# Antibody substitutions at a mixed polar and hydrophobic site on a DUF433 protein

This site on a bacterial DUF433 domain-containing protein mixes exposed hydrophobic side chains with basic and acidic ones, across loops and helices. A binder has to cover the nonpolar surface without stripping water from charges it cannot pair. Here the binder is an antibody Fv. All structures and binding effects described are computational predictions, not measurements.

Target sequence: MPPKRIVSRPDVMFGKPCFEGTRIPVDLVVEAIAAGEPVEQVLRAYPRLTAADVRVALLYAAEAVRLEVSHPLAGL

Starting design: VH: EVQLVESGGGLVQPGGSLRLSCAASGFTFSRSLLHWVRQAPGKGLEWVASIFPKKSLTYYADSVKGRFTISADTSKNTAYLQMNSLRAEDTAVYYCARSSYSDSSLRFFSFDYWGQGTLVTVSS VL: DIQMTQSPSSLSASVGDRVTITCRASQSVEGVYAWYQQKPGKAPKLLIYSASNLASGVPSRFSGSRSGTDFTLTISSLQPEDFATYYCQQFDLDEEPWTFGQGTKVEIK

Modelled complex:
């Protein structure tokens, strides 16, 4: 079961990066984890996702941070 | 300070048309979504339409699709709702609301600022 | 189609009581939830966004939680100014973008 690719399309979710084949935004998942939700709870809320998809979302966010050093996080 | 001021409400007969305006100030209009939400007298809230002006993307509730058109003029920081083929069940207070695109997804899906509403009455 | 059902539809409570309102989708759906307070004659006000995050300026006696597709608003110690109608809101990731619950009217005894 390979993790889903992350794609951005203008007509899907207002152009937000989403898991391919879904309308689930990647940043929604990352921010749920950051808010303290256990991965198991996130997967119950979004049954089309797997634990591998959550890991890919976190890696995507990590890459984005690595490329955008000068942007502060909201609320921190 | 963020302000949203609705205008253009009034009394109209069934089958008629009306155009609502939402004048926005105190935030970057192009980086926000603008929404219309209505509330029939004594009833709950119903989402009507949304626009993301920067990308010219629009969304409509099924109950208004084909009859209502949401638009925006970024030079005037104003969103519009053109309402055609009005029916008695369209009678409501119409609120303008916003959500921020450039904030987090935690905030994108919620309406953090609202206007005070404008009343539309569709009555024969 | 998907409907949001709030429980209870109305309640009466005393100042200091703990009040809990629950919101549930009519089907199991992937959604993002928020809560609003509306006082008579006023526009709604955002209380909780993304299920559990307190909006700016909202008193800490308000809290939200998520268990799968069930969402709860709690007022830990009801105050006189909390007399209002409360609405949950869901963004459906697959169908209608935004749906509101029917509302819960909270009356102070």
């Amino acid at each position: 079961m390979p993790p889903k690719r992350i794609v951005s399309r203008p007509d899907v979710m207002f152009g937000k990066p989403c898991f391919e084949g879904t309308r689930i935004p990647v940043d929604l998942v990352v921010e749920a984890i950051a808010a303290g939700e256990p991965v198991e709870q996130v997967l119950r809320a979004y049954p089309r996702l797997t634990a591998a998809d959550v890991r890919v979302a976190l890696l995507y966010a990590a890459e984005a941070v690595r490329l955008e050093v000068s942007h502060p996080l909201a609320g921190l | 300070e963020v302000q949203l001021v609705e205008s253009g409400g009034g009394l109209v007969q069934p089958g008629g048309s009306l155009r609502l305006s939402c004048a926005a100030s105190g935030f970057t209009f192009s980086r926000s979504l603008l929404h219309w939400v209505r509330q029939a007298p004594g009833k709950g809230l119903e989402w009507v339409a949304s626009i993301f002006p920067k990308k010219s993307l629009t969304y409509y509730a099924d109950s208004v699709k084909g009859r209502f058109t949401i638009s925006a003029d970024t030079s005037k920081n104003t969103a519009y709702l053109q309402m055609n083929s009005l029916r008695a069940e369209d009678t409501a207070v119409y609120y303008c609301a916003r959500s921020s695109y450039s904030d987090s997804s935690l905030r994108f899906f919620s309406f953090d600022y609202w206007g005070q509403g404008t009343l539309v009455t569709v009555s024969s | 189609d998907i409907q949001m059902t709030q429980s209870p539809s109305s309640l009466s409570a005393s100042v200091g009581d703990r009040v809990t309102i629950t919101c549930r989708a009519s089907q199991s759906v992937e959604g993002v939830y928020a809560w609003y307070q509306q006082k008579p004659g006023k526009a709604p006000k955002l209380l909780i966004y993304s299920a559990s995050n307190l909006a700016s300026g909202v008193p800490s006696r308000f809290s939200g939680s998520r268990s799968g597709t069930d969402f709860t608003l709690t007022i830990s110690s009801l105050q006189p100014e909390d007399f209002a109608t409360y609405y949950c809101q869901q963004f459906d990731l697959d169908e209608e973008p935004w749906t509101f619950g029917q509302g819960t009217k909270v009356e102070i005894k």

Numbering runs sequentially along each chain and follows no antibody scheme. Each mutant is compared with its parent, the best design up to that point, and its substitutions are carried forward only where stated.

## Heavy-chain CDR3 and neighbouring loops

The first mutant is heavy-chain S105D with light-chain V32A. The serine hydrogen-bonds to target K16 and D27, and both original residues touch target L28. Relative to the parent, the pair is predicted to be detrimental to binding. No reliable pose emerges, but an aspartate beside target D27 could be repelled.

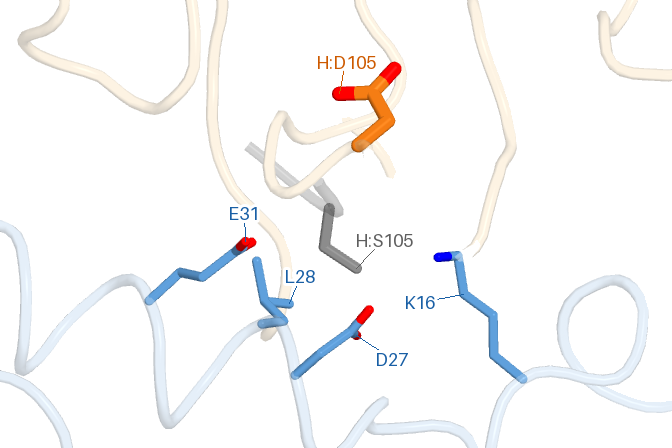
Heavy-chain S105D is overlaid on the parent's pose near target K16, D27, L28 and E31, with the old side chain gray, the new one orange and the target blue. Each close-up shows one of several predicted models, with close polar atoms joined by dashes; the text goes by what most predictions agree on, which may be fewer bonds.

Heavy-chain F52V+F108Y alters two rings that rest against target F14, the second also reaching target K16. Following these substitutions, predicted binding is reduced. The mutant's placement is uncertain, and the effects of the smaller valine and the added hydroxyl cannot be separated here.

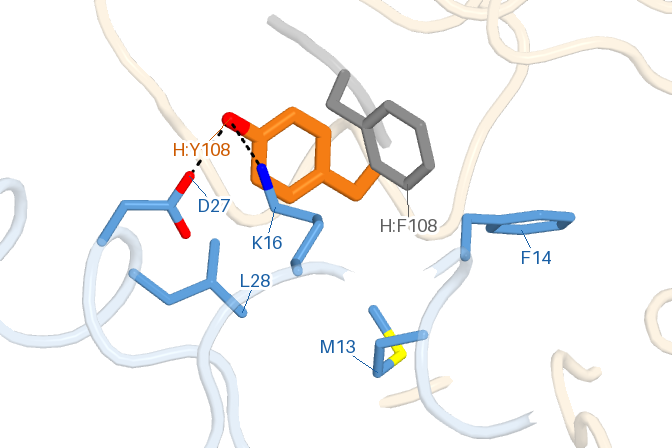
Heavy-chain F108Y is shown with target M13, F14, K16, D27 and L28.

Heavy-chain L106Y accompanies light-chain E30I+L93Q. In the parent, heavy-chain L106 touches target E31, light-chain E30 forms a salt bridge with target R48, and light-chain L93 lies against target M13, I24 and Y46. This mutant is expected to bind about as tightly as the parent, which is retained. Its pose is unresolved, and the contacts do not explain this tolerance.

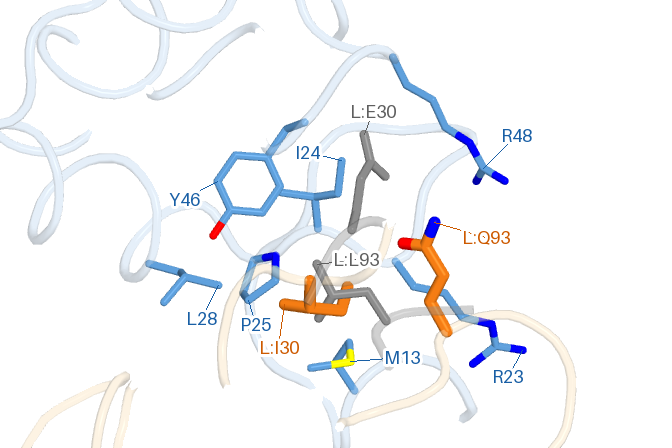
Light-chain E30I+L93Q appears with target residues including M13, I24, Y46 and R48.

Heavy-chain S105A removes the hydroxyl from the serine that hydrogen-bonds to target K16 and D27. The computed outcome is a more stable complex, and this mutant becomes the parent. The alanine sits against target D27, L28 and E31, and its backbone hydrogen-bonds to that glutamate. Nearby, heavy-chain F108 gains contact with target M13, while heavy-chain L106 leaves target E31. A small nonpolar side chain probably lets the loop settle more favorably against the helix.

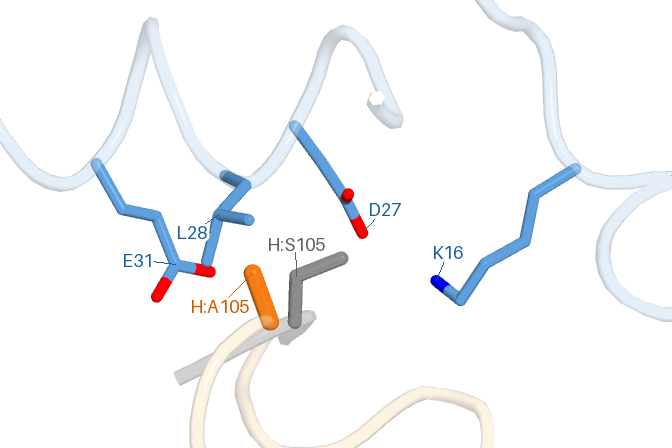
Heavy-chain S105A is shown beside target K16, D27, L28 and E31.

Heavy-chain F108Y now appears alone, modifying a ring that contacts target M13, F14 and K16. It is predicted to be detrimental to binding. Although no dependable structure results, the hydroxyl is the only difference, which suggests that it lacks either room or a hydrogen-bonding partner.

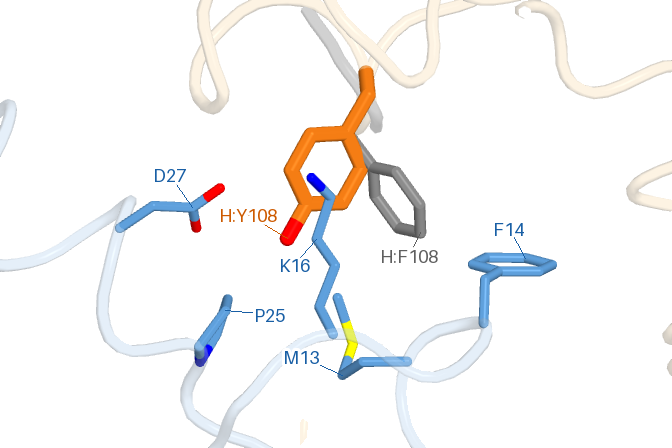
Heavy-chain F108Y appears among target M13, F14, K16, P25 and D27.

Heavy-chain F108E+F109I is combined with light-chain E30Q+V32F. The phenylalanines together cover target M13, F14, K16 and L28, the original glutamate pairs with target R48, and the valine grazes target L28. Following these changes, modelled binding is greatly reduced. The pose is uncertain, but placing a charge on hydrophobic surface and neutralizing a salt bridge could both contribute.

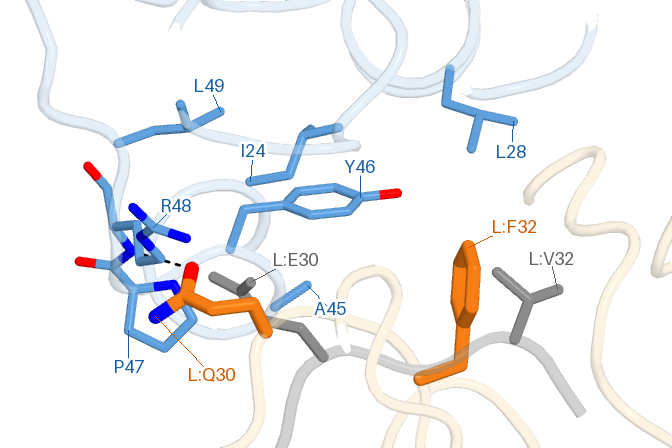
Light-chain E30Q+V32F is shown with target residues including L28, Y46, P47 and R48.

## The CDR2 loops and the acidic helix

Heavy-chain P53I with light-chain N53Y replaces two residues that have no persistent contact with the target. With these substitutions, the binder is expected to bind more tightly, and both are carried forward. The tyrosine lies against target A35 and E37 and hydrogen-bonds to the latter, whereas the isoleucine stays off the target. The tyrosine's longer reach plausibly extends the interface, although removing the proline may also help by changing the loop's shape.

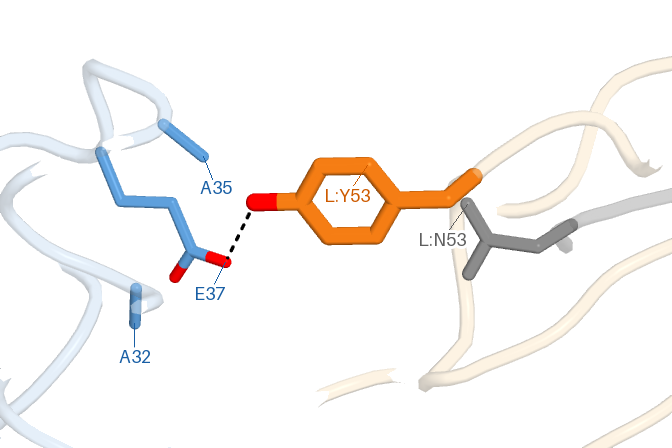
Light-chain N53Y appears beside target A32, A35 and E37.

Heavy-chain S104Y+A105S comes with light-chain G31M. Both heavy-chain residues hydrogen-bond to target E31, the alanine through its backbone, while the glycine only brushes target Y46. Relative to the parent, the combination is predicted to be strongly detrimental. No trustworthy pose is available. Restoring serine reverses an earlier gain, and the two bulky replacements may add crowding.

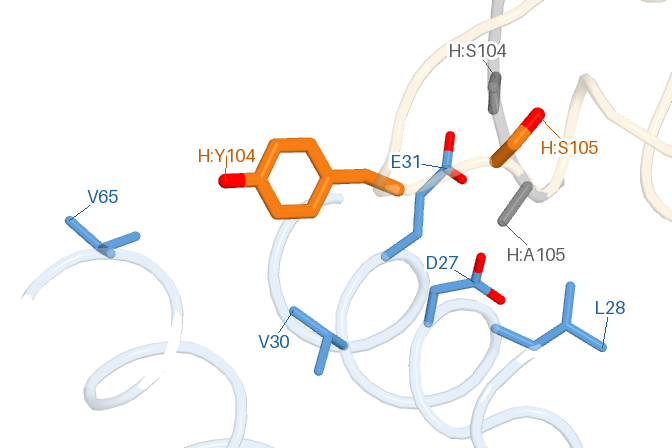
Heavy-chain S104Y+A105S is shown with target D27, L28, V30, E31 and V65.

In heavy-chain F52Y+S99G+A105S+L106E, the original phenylalanine touches target F14, the alanine and leucine together cover target D27, E31 and A32, and the original serine has no lasting contact. Following these substitutions, predicted binding falls sharply. The geometry is unresolved, but a glutamate near target E31 could be repelled, compounding the loss of the alanine.

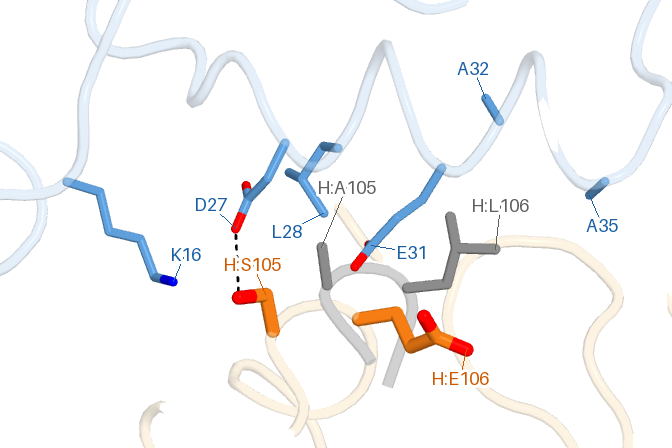
Heavy-chain A105S+L106E appears with target residues including D27, E31 and A32.

## Around the target's exposed phenylalanine

Heavy-chain L34I+F52L+Y101E is paired with light-chain G31A. Heavy-chain F52 contacts target F14 and the glycine skims target Y46, while the other two make no consistent contact in this parent. The mutant is expected to bind more tightly and becomes the parent. Heavy-chain L52 still touches target F14, so a ring appears dispensable at this position. The contacts are essentially unchanged and do not explain the gain.

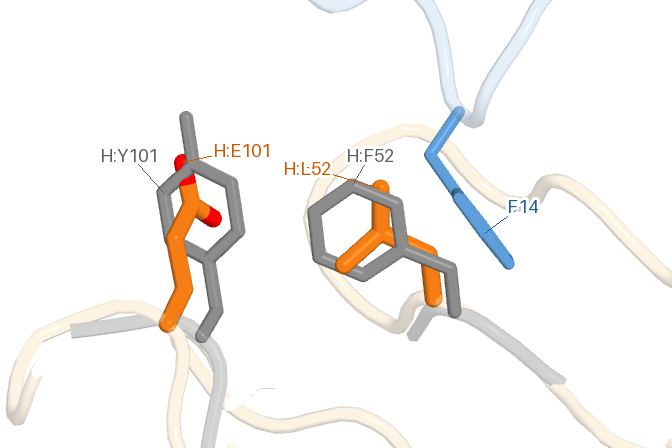
Heavy-chain F52L+Y101E is shown with target F14.

Heavy-chain S56G+R107L with light-chain P97V changes three loop residues, none regularly touching the target. The computed outcome is a stabilized complex, and all three are kept. The replacements also stay off the target, but heavy-chain F109 gains contact with target F14 and light-chain V32 with target L28, while light-chain L93 loses its backbone hydrogen bond to target R23. An indirect effect on loop conformation is plausible, though no single substitution can be credited.

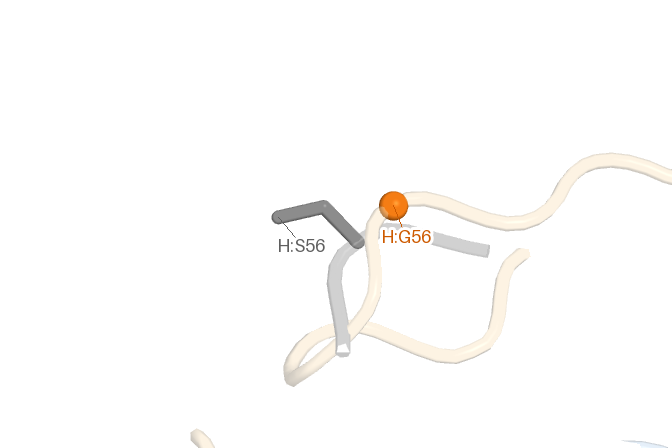
Heavy-chain S56G is shown with no target residue near enough to draw.

Heavy-chain L57N+S104A accompanies light-chain A31I+E96Q. The leucine touches target F14, the serine hydrogen-bonds to target E31, the light-chain alanine grazes target Y46, and the light-chain glutamate engages target M13 and R23. The set is predicted to be detrimental to binding. Heavy-chain N57 hydrogen-bonds to the backbone of target P10 instead of covering target F14, and heavy-chain A104 loses the serine's bond. Light-chain Q96 keeps a hydrogen bond to the backbone of target M13 but gives up the salt bridge with target R23. These losses probably outweigh the new polar contacts.

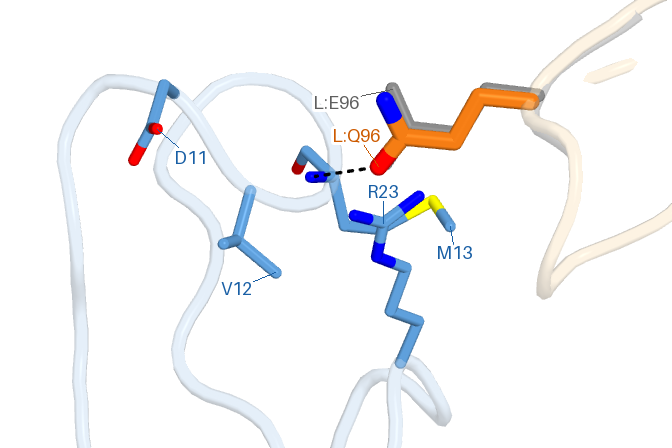
Light-chain E96Q appears with target D11, V12, M13 and R23.

Heavy-chain A105K+F108A is combined with light-chain S50P+L93F. The parent's alanine lies against target D27 and E31, its phenylalanine against target F14 and K16, and its leucine against target M13, I24, P25 and Y46; the serine has no stable contact. Following these substitutions, modelled binding is much reduced. Light-chain F93 reaches additional residues, but heavy-chain A108 scarcely meets the target, and heavy-chain K105 trades the helix contacts for a backbone hydrogen bond to target K16. Wider light-chain contact apparently cannot compensate for disrupted heavy-chain packing.

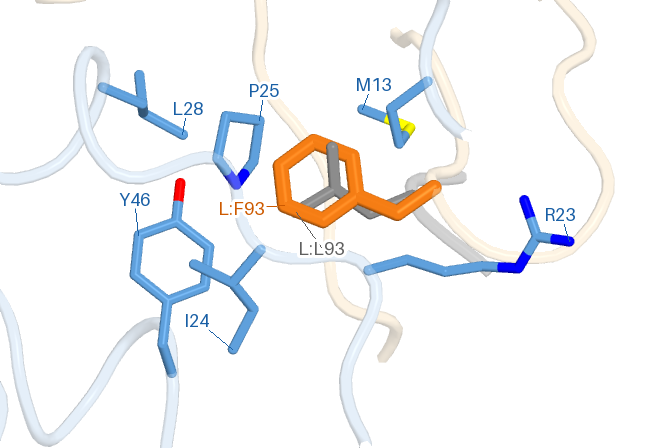
Light-chain L93F is shown among target M13, R23, I24, P25, L28 and Y46.

Heavy-chain F108Q with light-chain E96M replaces the ring over target F14 and K16 and the carboxylate paired with target R23. With this pair, the binder is expected to bind less tightly. The glutamine hydrogen-bonds to target K16 and D27, and the methionine touches target M13 and F14. However, the salt bridge to target R23 disappears, as do the hydrogen bonds from heavy-chain S104 and A105 to target E31. The new contacts seem a poor exchange for these interactions and the aromatic packing.

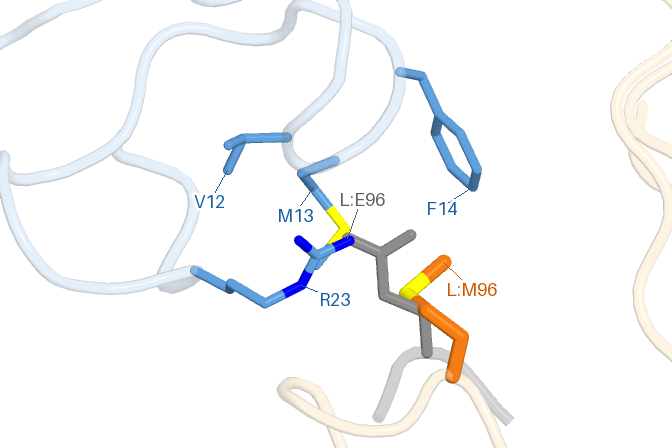
Light-chain E96M appears beside target V12, M13, F14 and R23.

## The light chain and the target's arginines

Heavy-chain L106Y comes with light-chain L93Y+D94F. The heavy-chain leucine touches target E31 and A32, the light-chain leucine covers the patch around target I24, and the aspartate pairs with target R48. The computed outcome is a markedly destabilized complex. Both tyrosines make new hydrogen bonds and the phenylalanine meets target R23, but the aspartate's salt bridge is gone. Light-chain E30 also loses contact with target Y46, P47 and the R48 backbone, suggesting that the added bulk displaces this edge of the interface.

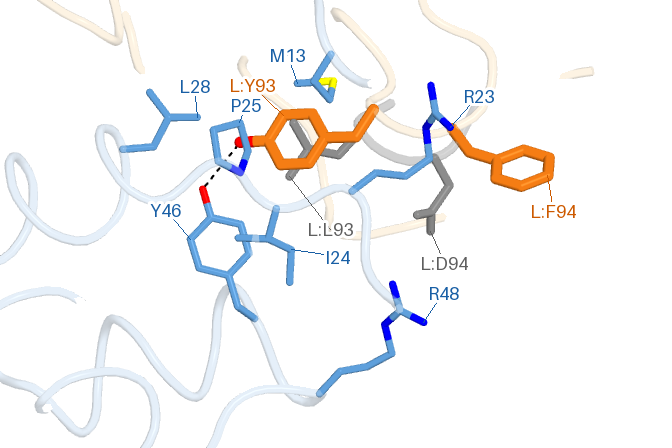
Light-chain L93Y+D94F is shown with target residues including R23, I24, Y46 and R48.

Heavy-chain L106V+F109W with light-chain E30D+Y53F keeps each residue's broad chemical class. The heavy-chain pair touches target M13, F14, L28, E31 and A32; light-chain E30 engages target I24 and Y46 through R48; and the tyrosine hydrogen-bonds to target E37. The combination is predicted to be highly detrimental. The aspartate retains the salt bridge to target R48 but not the bond to its backbone, and the new phenylalanine cannot bond to target E37. The valine loses target A32, and the tryptophan shifts from target L28 toward K16 and P25. Exact length and shape probably matter as well as class.

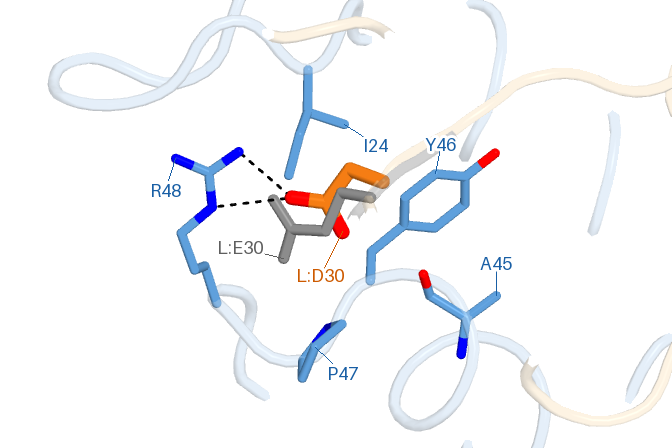
Light-chain E30D appears with target I24, A45, Y46, P47 and R48.

Heavy-chain F109L accompanies light-chain S50K+D94E. The phenylalanine spans target M13, F14 and L28, the aspartate pairs with target R48, and the serine lacks a regular partner. Relative to the parent, these substitutions are expected to impair binding. The lysine touches target L28 and forms a salt bridge with target E37, but the leucine misses target L28, and the new glutamate contacts target R23 instead of R48. The added ion pair apparently does not repay those losses.

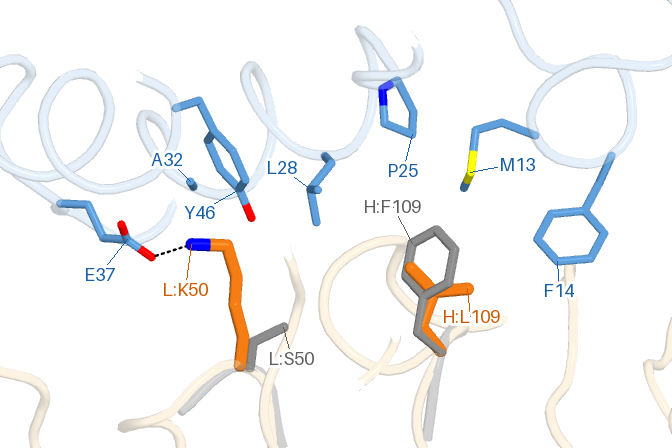
Heavy-chain F109L and light-chain S50K are shown with target residues including M13, F14, L28 and E37.

Light-chain E30I+Y53L+D94Q replaces both carboxylates paired with target R48, along with the tyrosine against target A35 and E37. Following these substitutions, predicted binding is greatly reduced. The isoleucine still touches target I24, Y46 and P47, but the glutamine turns to target R23 and the leucine makes no sustained contact. Because light-chain E30I is tolerated in an earlier combination on a different parent, the penalty may reflect leaving target R48 wholly unpaired, losing the tyrosine, or both.

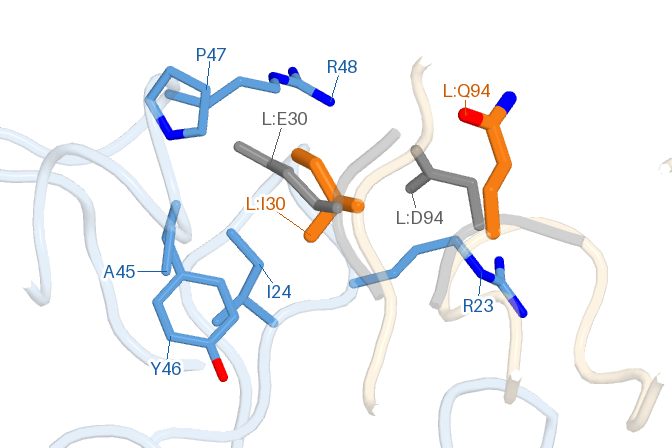
Light-chain E30I+D94Q appears with target R23, I24, A45, Y46, P47 and R48.

## The whole interface

The best design carries heavy-chain L34I+F52L+P53I+S56G+Y101E+S105A+R107L and light-chain G31A+N53Y+P97V. It is predicted to bind far better than the starting design, and its interface is modelled with confidence.

Final design: VH: EVQLVESGGGLVQPGGSLRLSCAASGFTFSRSLIHWVRQAPGKGLEWVASILIKKGLTYYADSVKGRFTISADTSKNTAYLQMNSLRAEDTAVYYCARSSESDSALLFFSFDYWGQGTLVTVSS VL: DIQMTQSPSSLSASVGDRVTITCRASQSVEAVYAWYQQKPGKAPKLLIYSASYLASGVPSRFSGSRSGTDFTLTISSLQPEDFATYYCQQFDLDEEVWTFGQGTKVEIK

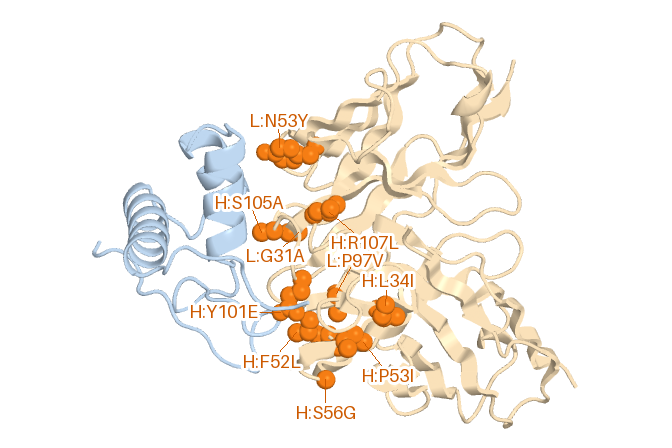
The final complex is shown with the target pale blue, the binder pale orange and the side chains that differ from the start as orange spheres.

The predictions favor a hydrophobic enclosure around target M13 and F14, built from heavy-chain L33, L52, L57, Y59, F108 and F109 and light-chain F91, L93 and W98. Phenylalanine is preferred at heavy-chain 108, where even tyrosine alone lowers predicted binding. It also appears preferable at heavy-chain 109, although that evidence comes only from combined substitutions.

Along the acidic helix, the predictions favor uncharged side chains. Alanine at heavy-chain 105 is the one improvement isolated by a single substitution. Beside it, heavy-chain S104 hydrogen-bonds to target E31 and heavy-chain L106 supplies nonpolar contact, while tyrosine at light-chain 53 reaches target A35 and E37. At the basic edge, the favored side chains are carboxylates of particular lengths: light-chain E30 and D94 for target R48, and light-chain E96 for target R23.

Mostly on evidence from combined substitutions, the predictions disfavor charge at heavy-chain 105 or 106, small or polar residues at heavy-chain 108, aromatic bulk at light-chain 93 and 94, and new contacts gained at the cost of the salt bridges to the target's arginines.